The starting design was an antibody Fv sitting, mainly through its three VH CDRs, on the extradiol ring-cleavage dioxygenase LigAB LigA subunit domain-containing protein from Acidobacteriota.

Target: MAYRDFETFLRNLSKHPDFRAAFKKNKAKVMKEAGLSATEQALVLSGDKAGIRKYMGEKYAAAQEIQID

Starting Fv: VH: EVQLVQSGGGLVKPGGSLRLSCAASGIIFLVSDFSWVRQAPGKGLEWVSVIDYSSNAYYADSVKGRFTISRDNSKNTLYLQMNSLRAEDTAVYYCARDYYIDHIFVGFDYWGQGTLVTVSS VL: DIQMTQSPSSLSASVGDRVTITCRASQSISSYLNWYQQKPGKAPKLLIYAASRLHSGVPSRFSGSGSETEFTLTISSLHPDDFATYYCQQNYPDTPITFGQGTKVEIK

Numbering is sequential along each chain; binder residues carry VH or VL, and unprefixed residues are the target's. CDR-H1 lay against helical residues F19, V30 and E33, CDR-H2 covered A2, T8 and N12, and CDR-H3 reached D5 and E40. All three met R4. Every structure and binding effect here was computed, not measured.

The first mutant was VH Y53W/D98N/Y100F. VH Y53 had touched R4, T8, N12 and F19, VH Y100 had leaned on R4, and VH D98 had no stable partner. It came out ahead in the prediction and became the running best. VH W53 traded N12 for F9 and A34, while the other two positions behaved as before. The larger ring plausibly filled a hydrophobic pocket better, though it was not tested alone.

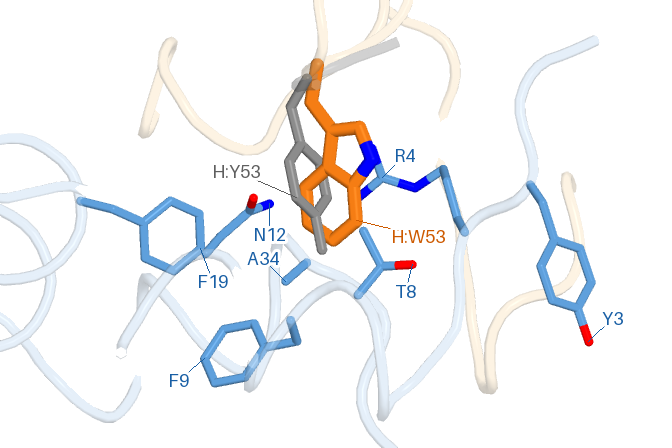
VH Y53W near R4, F9, F19 and A34, with the old side chain gray, the new one orange and target residues blue. Each close-up shows one of several predicted models, with close polar atoms joined by dashes; the text follows the consensus of the predictions, so the two can differ.

VH I28L/S54D/S55R changed an isoleucine lying against K29, V30 and E33, plus two serines without steady contacts. The predicted effect was strongly negative. No reliable pose emerged, so contacts cannot explain the drop.

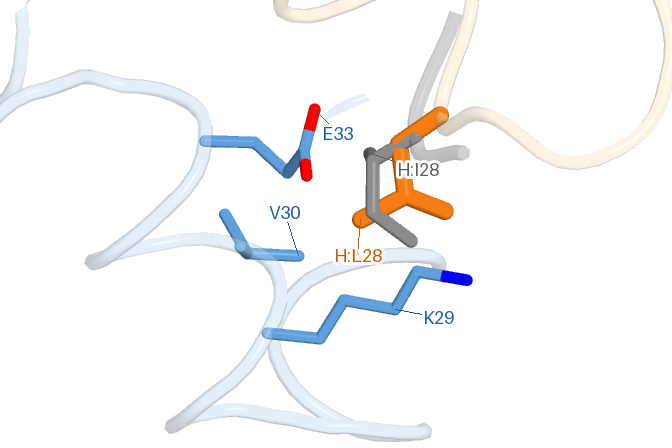
VH I28L beside K29, V30 and E33.

VH W53Y/D102N/H103G restored the pocket tyrosine and altered CDR-H3, where VH D102 touched G35 and S37, and VH H103 contacted R4, D5, F6, G35, L36 and E40. It underperformed badly in silico. VH N102 preserved its contacts, but VH G103 kept only a backbone hydrogen bond to G35, and VH Y53 missed A34. Losing the imidazole's packing and hydrogen bonding probably contributed.

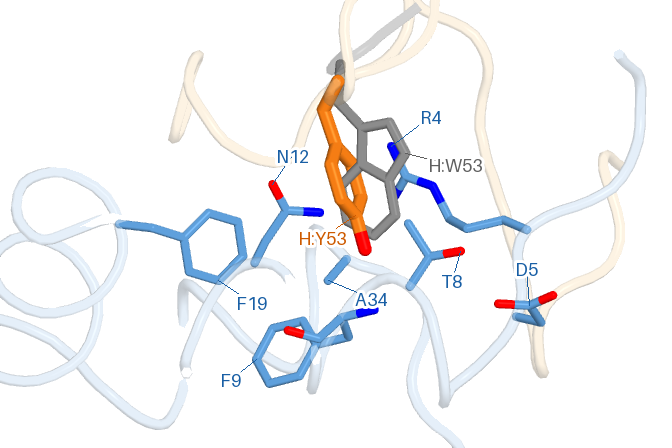
VH W53Y among R4, T8, F9, F19 and A34.

In VH G26L/V31L/Y58I, the glycine had hydrogen-bonded to K29, the valine had nestled against F19, E33 and A34, and the tyrosine had covered M1 and A2. The mutant came out far behind in the prediction. Its placement was uncertain; crowding by the leucines is one guess.

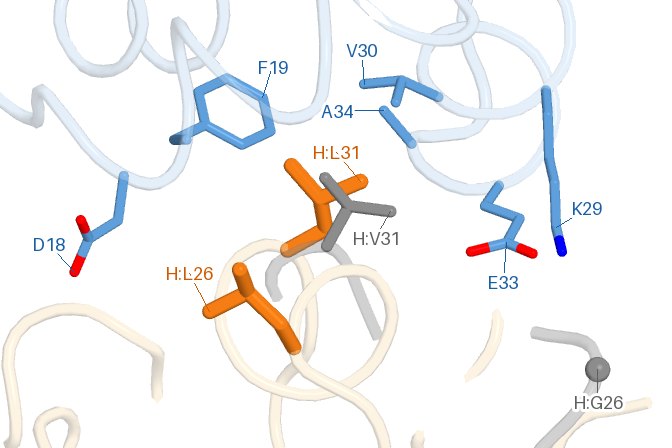
VH G26L/V31L near F19, K29, E33 and A34.

VH L30S/D33G/D52I replaced a leucine on D18 and F19, an aspartate salt-bridged to R4 and another aspartate on A2. In silico it underperformed heavily, with no dependable binding mode. Removing both hydrophobic contact and a charge pair may have been too much.

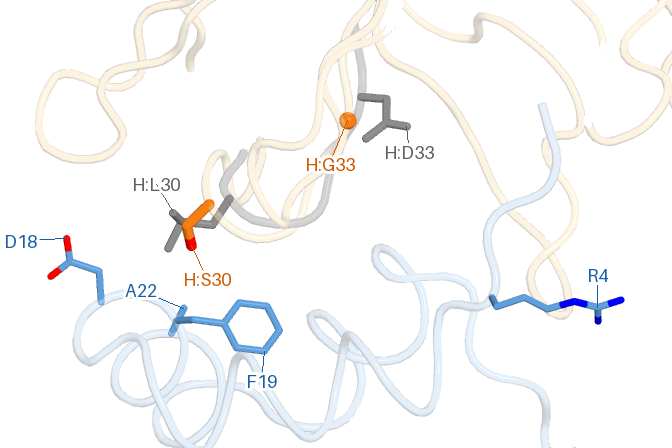
VH L30S/D33G with R4, D18 and F19.

Next came VH I28M/R97K with VL I97V. VH I28 had a backbone hydrogen bond to E33, VH R97 a salt bridge to it, and VL I97 touched M1. The predicted effect was sharply negative. VH K97 kept the bridge and VH S32 gained a bond to E33, but VH M28 exchanged E33 for A22, and VL V97 lost M1. Flexible methionine may seat the loop less well than branched isoleucine.

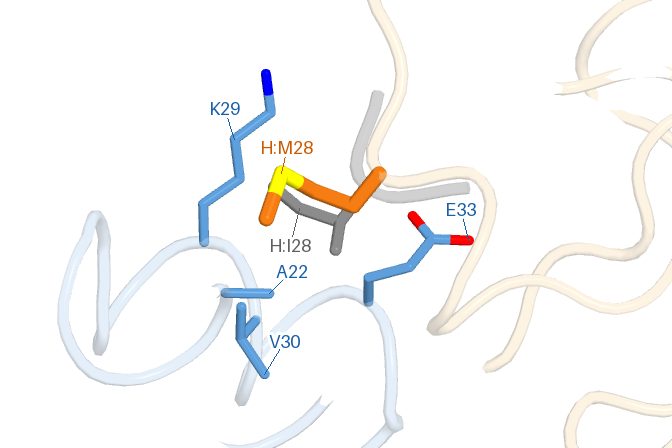
VH I28M with A22, K29, V30 and E33.

VH L30I/S32H/S55R changed the leucine on D18 and F19, a serine grazing R4 and E33, and an unengaged serine. It outperformed the running best in silico and replaced it. VH I30 kept both contacts, VH H32 hydrogen-bonded to E33, and VH R55 lay against H16 and salt-bridged D18. These polar gains apparently outweighed losing the VH R97 salt bridge and backbone bonds to K29 and G35.

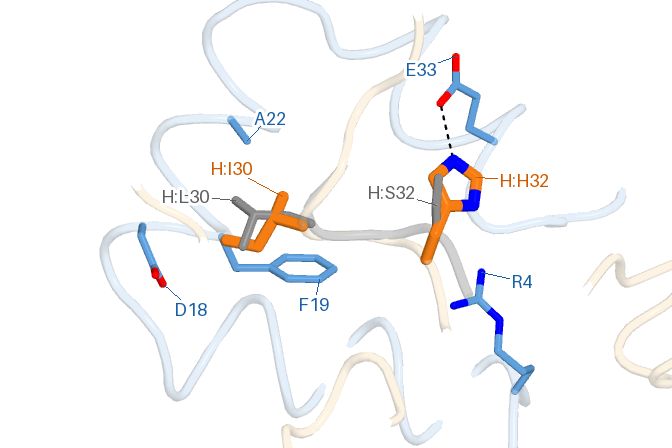
VH L30I/S32H near R4, D18, F19 and E33.

VH D33P/D52N/S54D altered the residues that respectively bridged R4, touched A2 and hydrogen-bonded to N12. The predicted effect was positive, making this the running best. VH P33 made only glancing contact, but VH N52 bonded to the backbone of M1 and Y3, VH D54 bonded to Y3, and VH H32 picked up R4. A network around the target's N-terminus seems to have repaid the lost salt bridge. With VH S54D and VH S55R both now accepted, suspicion for their earlier setback falls on VH I28L, although the background differed.

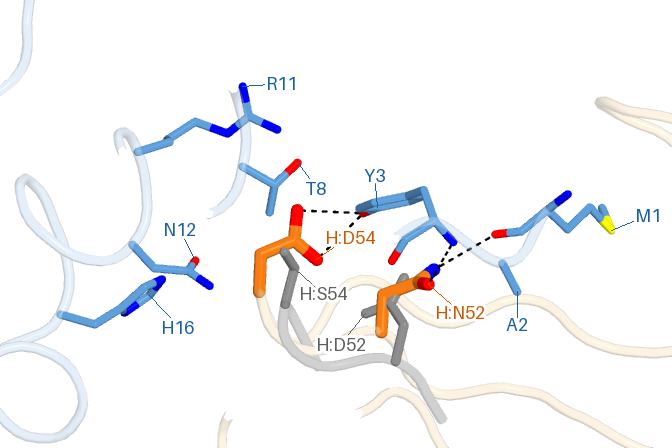
VH D52N/S54D near M1, Y3, T8 and N12.

VH I28R/V31Y/D54W enlarged the side chains facing V30, F19 and Y3, respectively. It finished far behind in the prediction and could not be placed convincingly. These close-fitting sites may lack room for such bulk.

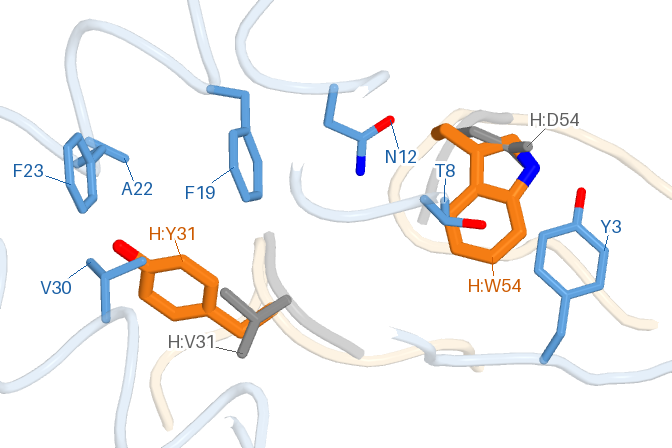
VH V31Y/D54W laid onto the earlier design's pose, near Y3, T8, F19 and V30.

VH I28L/W53Y/H103R changed the isoleucine on K29, V30 and E33, the pocket tryptophan, and the histidine bonded to R4 and E40. The predicted effect was large and negative. VH L28 lost the backbone bond to E33, and VH Y53 lost Y3, F9 and A34. VH R103 gave up R4 but salt-bridged E40, apparently too little compensation.

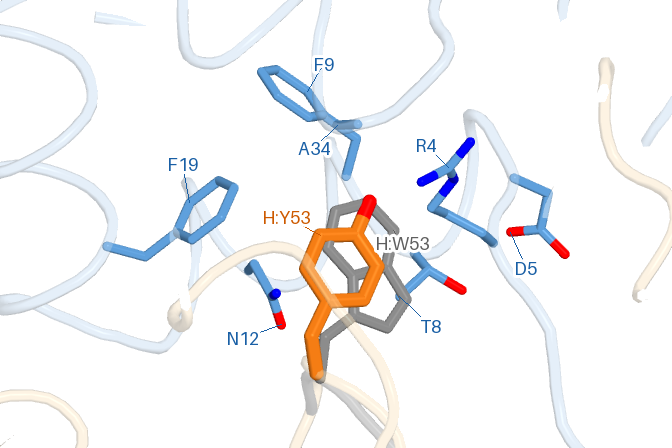
VH W53Y with R4, T8, F9, N12 and F19.

In VH N56Q/F100A with VL D94K, the asparagine had bonded to Y3, the phenylalanine had rested on A2, Y3 and R4, and the aspartate had brushed M1. The mutant greatly underperformed in silico. All three replacements merely grazed the target, suggesting that the N-terminal loop had lost useful support.

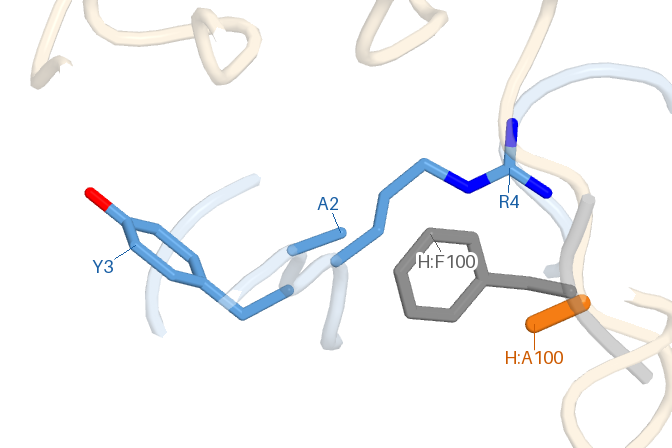
VH F100A beside A2, Y3 and R4.

VH N52V was combined with VL T95I/P96W. VH N52 had bonded to the backbone of M1 and Y3, while VL P96 touched M1 and VL T95 skimmed it. This came out well behind in the prediction, by a large margin. VH V52 and VL I95 both met Y3, but VL W96 found no partner and VH D54 lost its Y3 bond. Valine's side chain cannot hydrogen-bond, a likely handicap against exposed backbone.

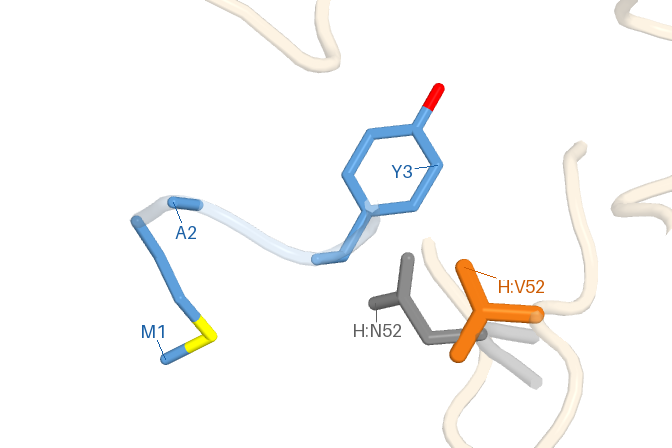
VH N52V beside M1, A2 and Y3.

VH V31L/W53Y/R55G changed two residues sharing F19 and A34, plus the arginine on H16 and D18. A strongly negative predicted effect followed, without a trustworthy pose. Disturbed pocket packing and the missing charge are both plausible causes.

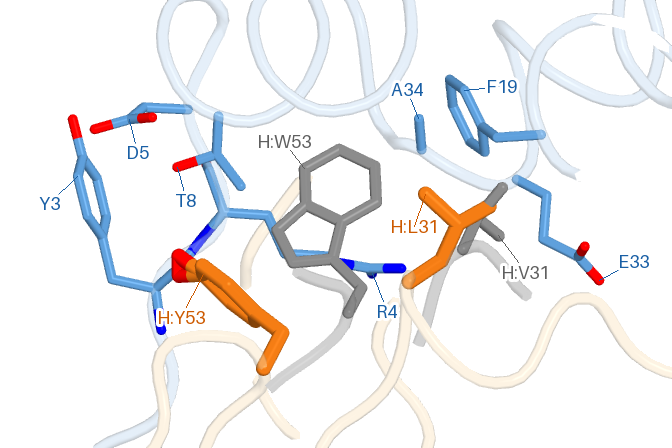
VH V31L/W53Y near R4, F19, E33 and A34.

VH I28N/P33V/R55T replaced the isoleucine on K29, V30 and E33, the proline skimming Y3 and R4, and that same arginine. It underperformed severely in silico. The pose was unresolved, but asparagine presumably suits V30 poorly, and threonine cannot salt-bridge D18.

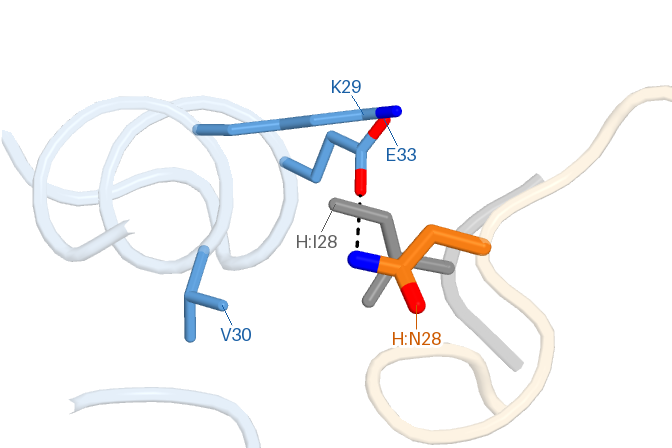
VH I28N with K29, V30 and E33.

VH V31A/V50I/W53I revisited the pair on F19 and A34, along with a valine brushing M1 and A2. The prediction put it far behind. VH I50 reached Y3, but VH A31 and VH I53 both lost F19 and A34, probably leaving the pocket underfilled.

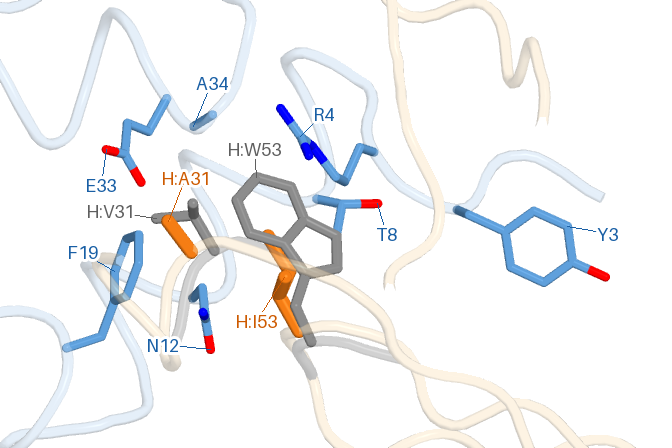
VH V31A/W53I near R4, T8, F19, E33 and A34.

VH I28H/P33E/W53L swapped the isoleucine against V30, the proline near R4 and the tryptophan reaching F9 and F19. Its predicted effect was heavily negative, and no clear pose formed. Any attraction between the glutamate and R4 apparently could not offset the other changes.

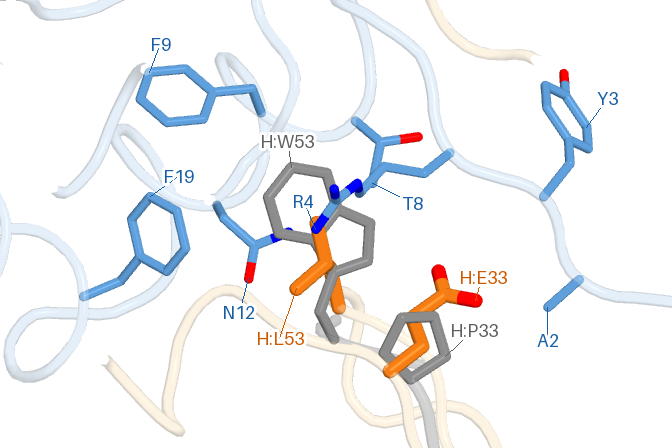
VH P33E/W53L with Y3, R4, F9 and F19.

VH H32F/P33A/W53Y changed the histidine bonded to R4 and E33, its lightly engaged neighbor and the pocket tryptophan. It came out far behind the running best in the prediction. There was no credible pose to interpret, though phenylalanine lacks histidine's hydrogen-bonding groups.

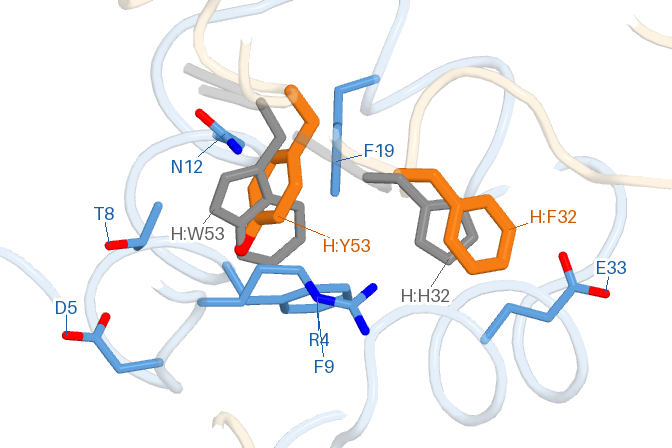
VH H32F/W53Y near R4, F9, F19 and E33.

The best design overall carried VH L30I/S32H/D33P/D52N/Y53W/S54D/S55R/D98N/Y100F. It far outperformed the start in silico, with a confidently modelled interface.

Final Fv: VH: EVQLVQSGGGLVKPGGSLRLSCAASGIIFIVHPFSWVRQAPGKGLEWVSVINWDRNAYYADSVKGRFTISRDNSKNTLYLQMNSLRAEDTAVYYCARNYFIDHIFVGFDYWGQGTLVTVSS VL: DIQMTQSPSSLSASVGDRVTITCRASQSISSYLNWYQQKPGKAPKLLIYAASRLHSGVPSRFSGSGSETEFTLTISSLHPDDFATYYCQQNYPDTPITFGQGTKVEIK

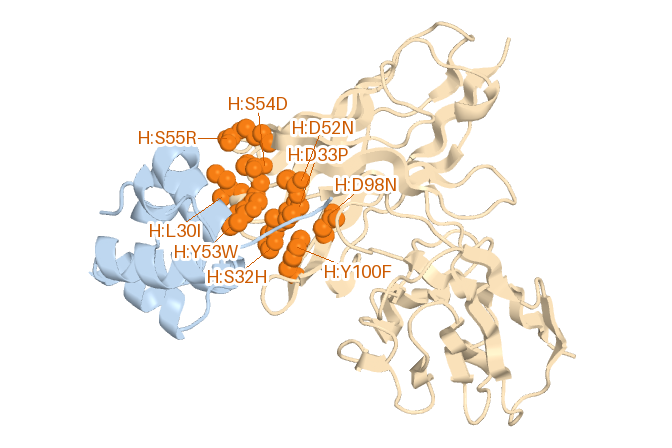
The final complex, with the target pale blue, the binder pale orange and side chains differing from the start as orange spheres.

Against this target, the predictions favor a hydrophobic center with a polar rim, although mutations came in threes and individual roles are inferred. The center is tryptophan at VH 53, reaching F9, F19 and A34, with β-branched VH I28, VH I30 and VH V31 along the helices. Around it, VH H32 bonds to R4 and E33, cationic VH R55 pairs with D18, and VH H103 links R4 and E40. The N-terminal loop suits short hydrogen-bonding side chains at VH 52, 54 and 56 and an aromatic ring at VH 100.

The predictions argue against shrinking VH W53, even to tyrosine, or replacing VH I28 or VH V31, even with leucine: every mutant containing such a change fell far behind. They also discourage stripping the CDR-H3 rings or trading the rim's hydrogen bonds for hydrophobic side chains.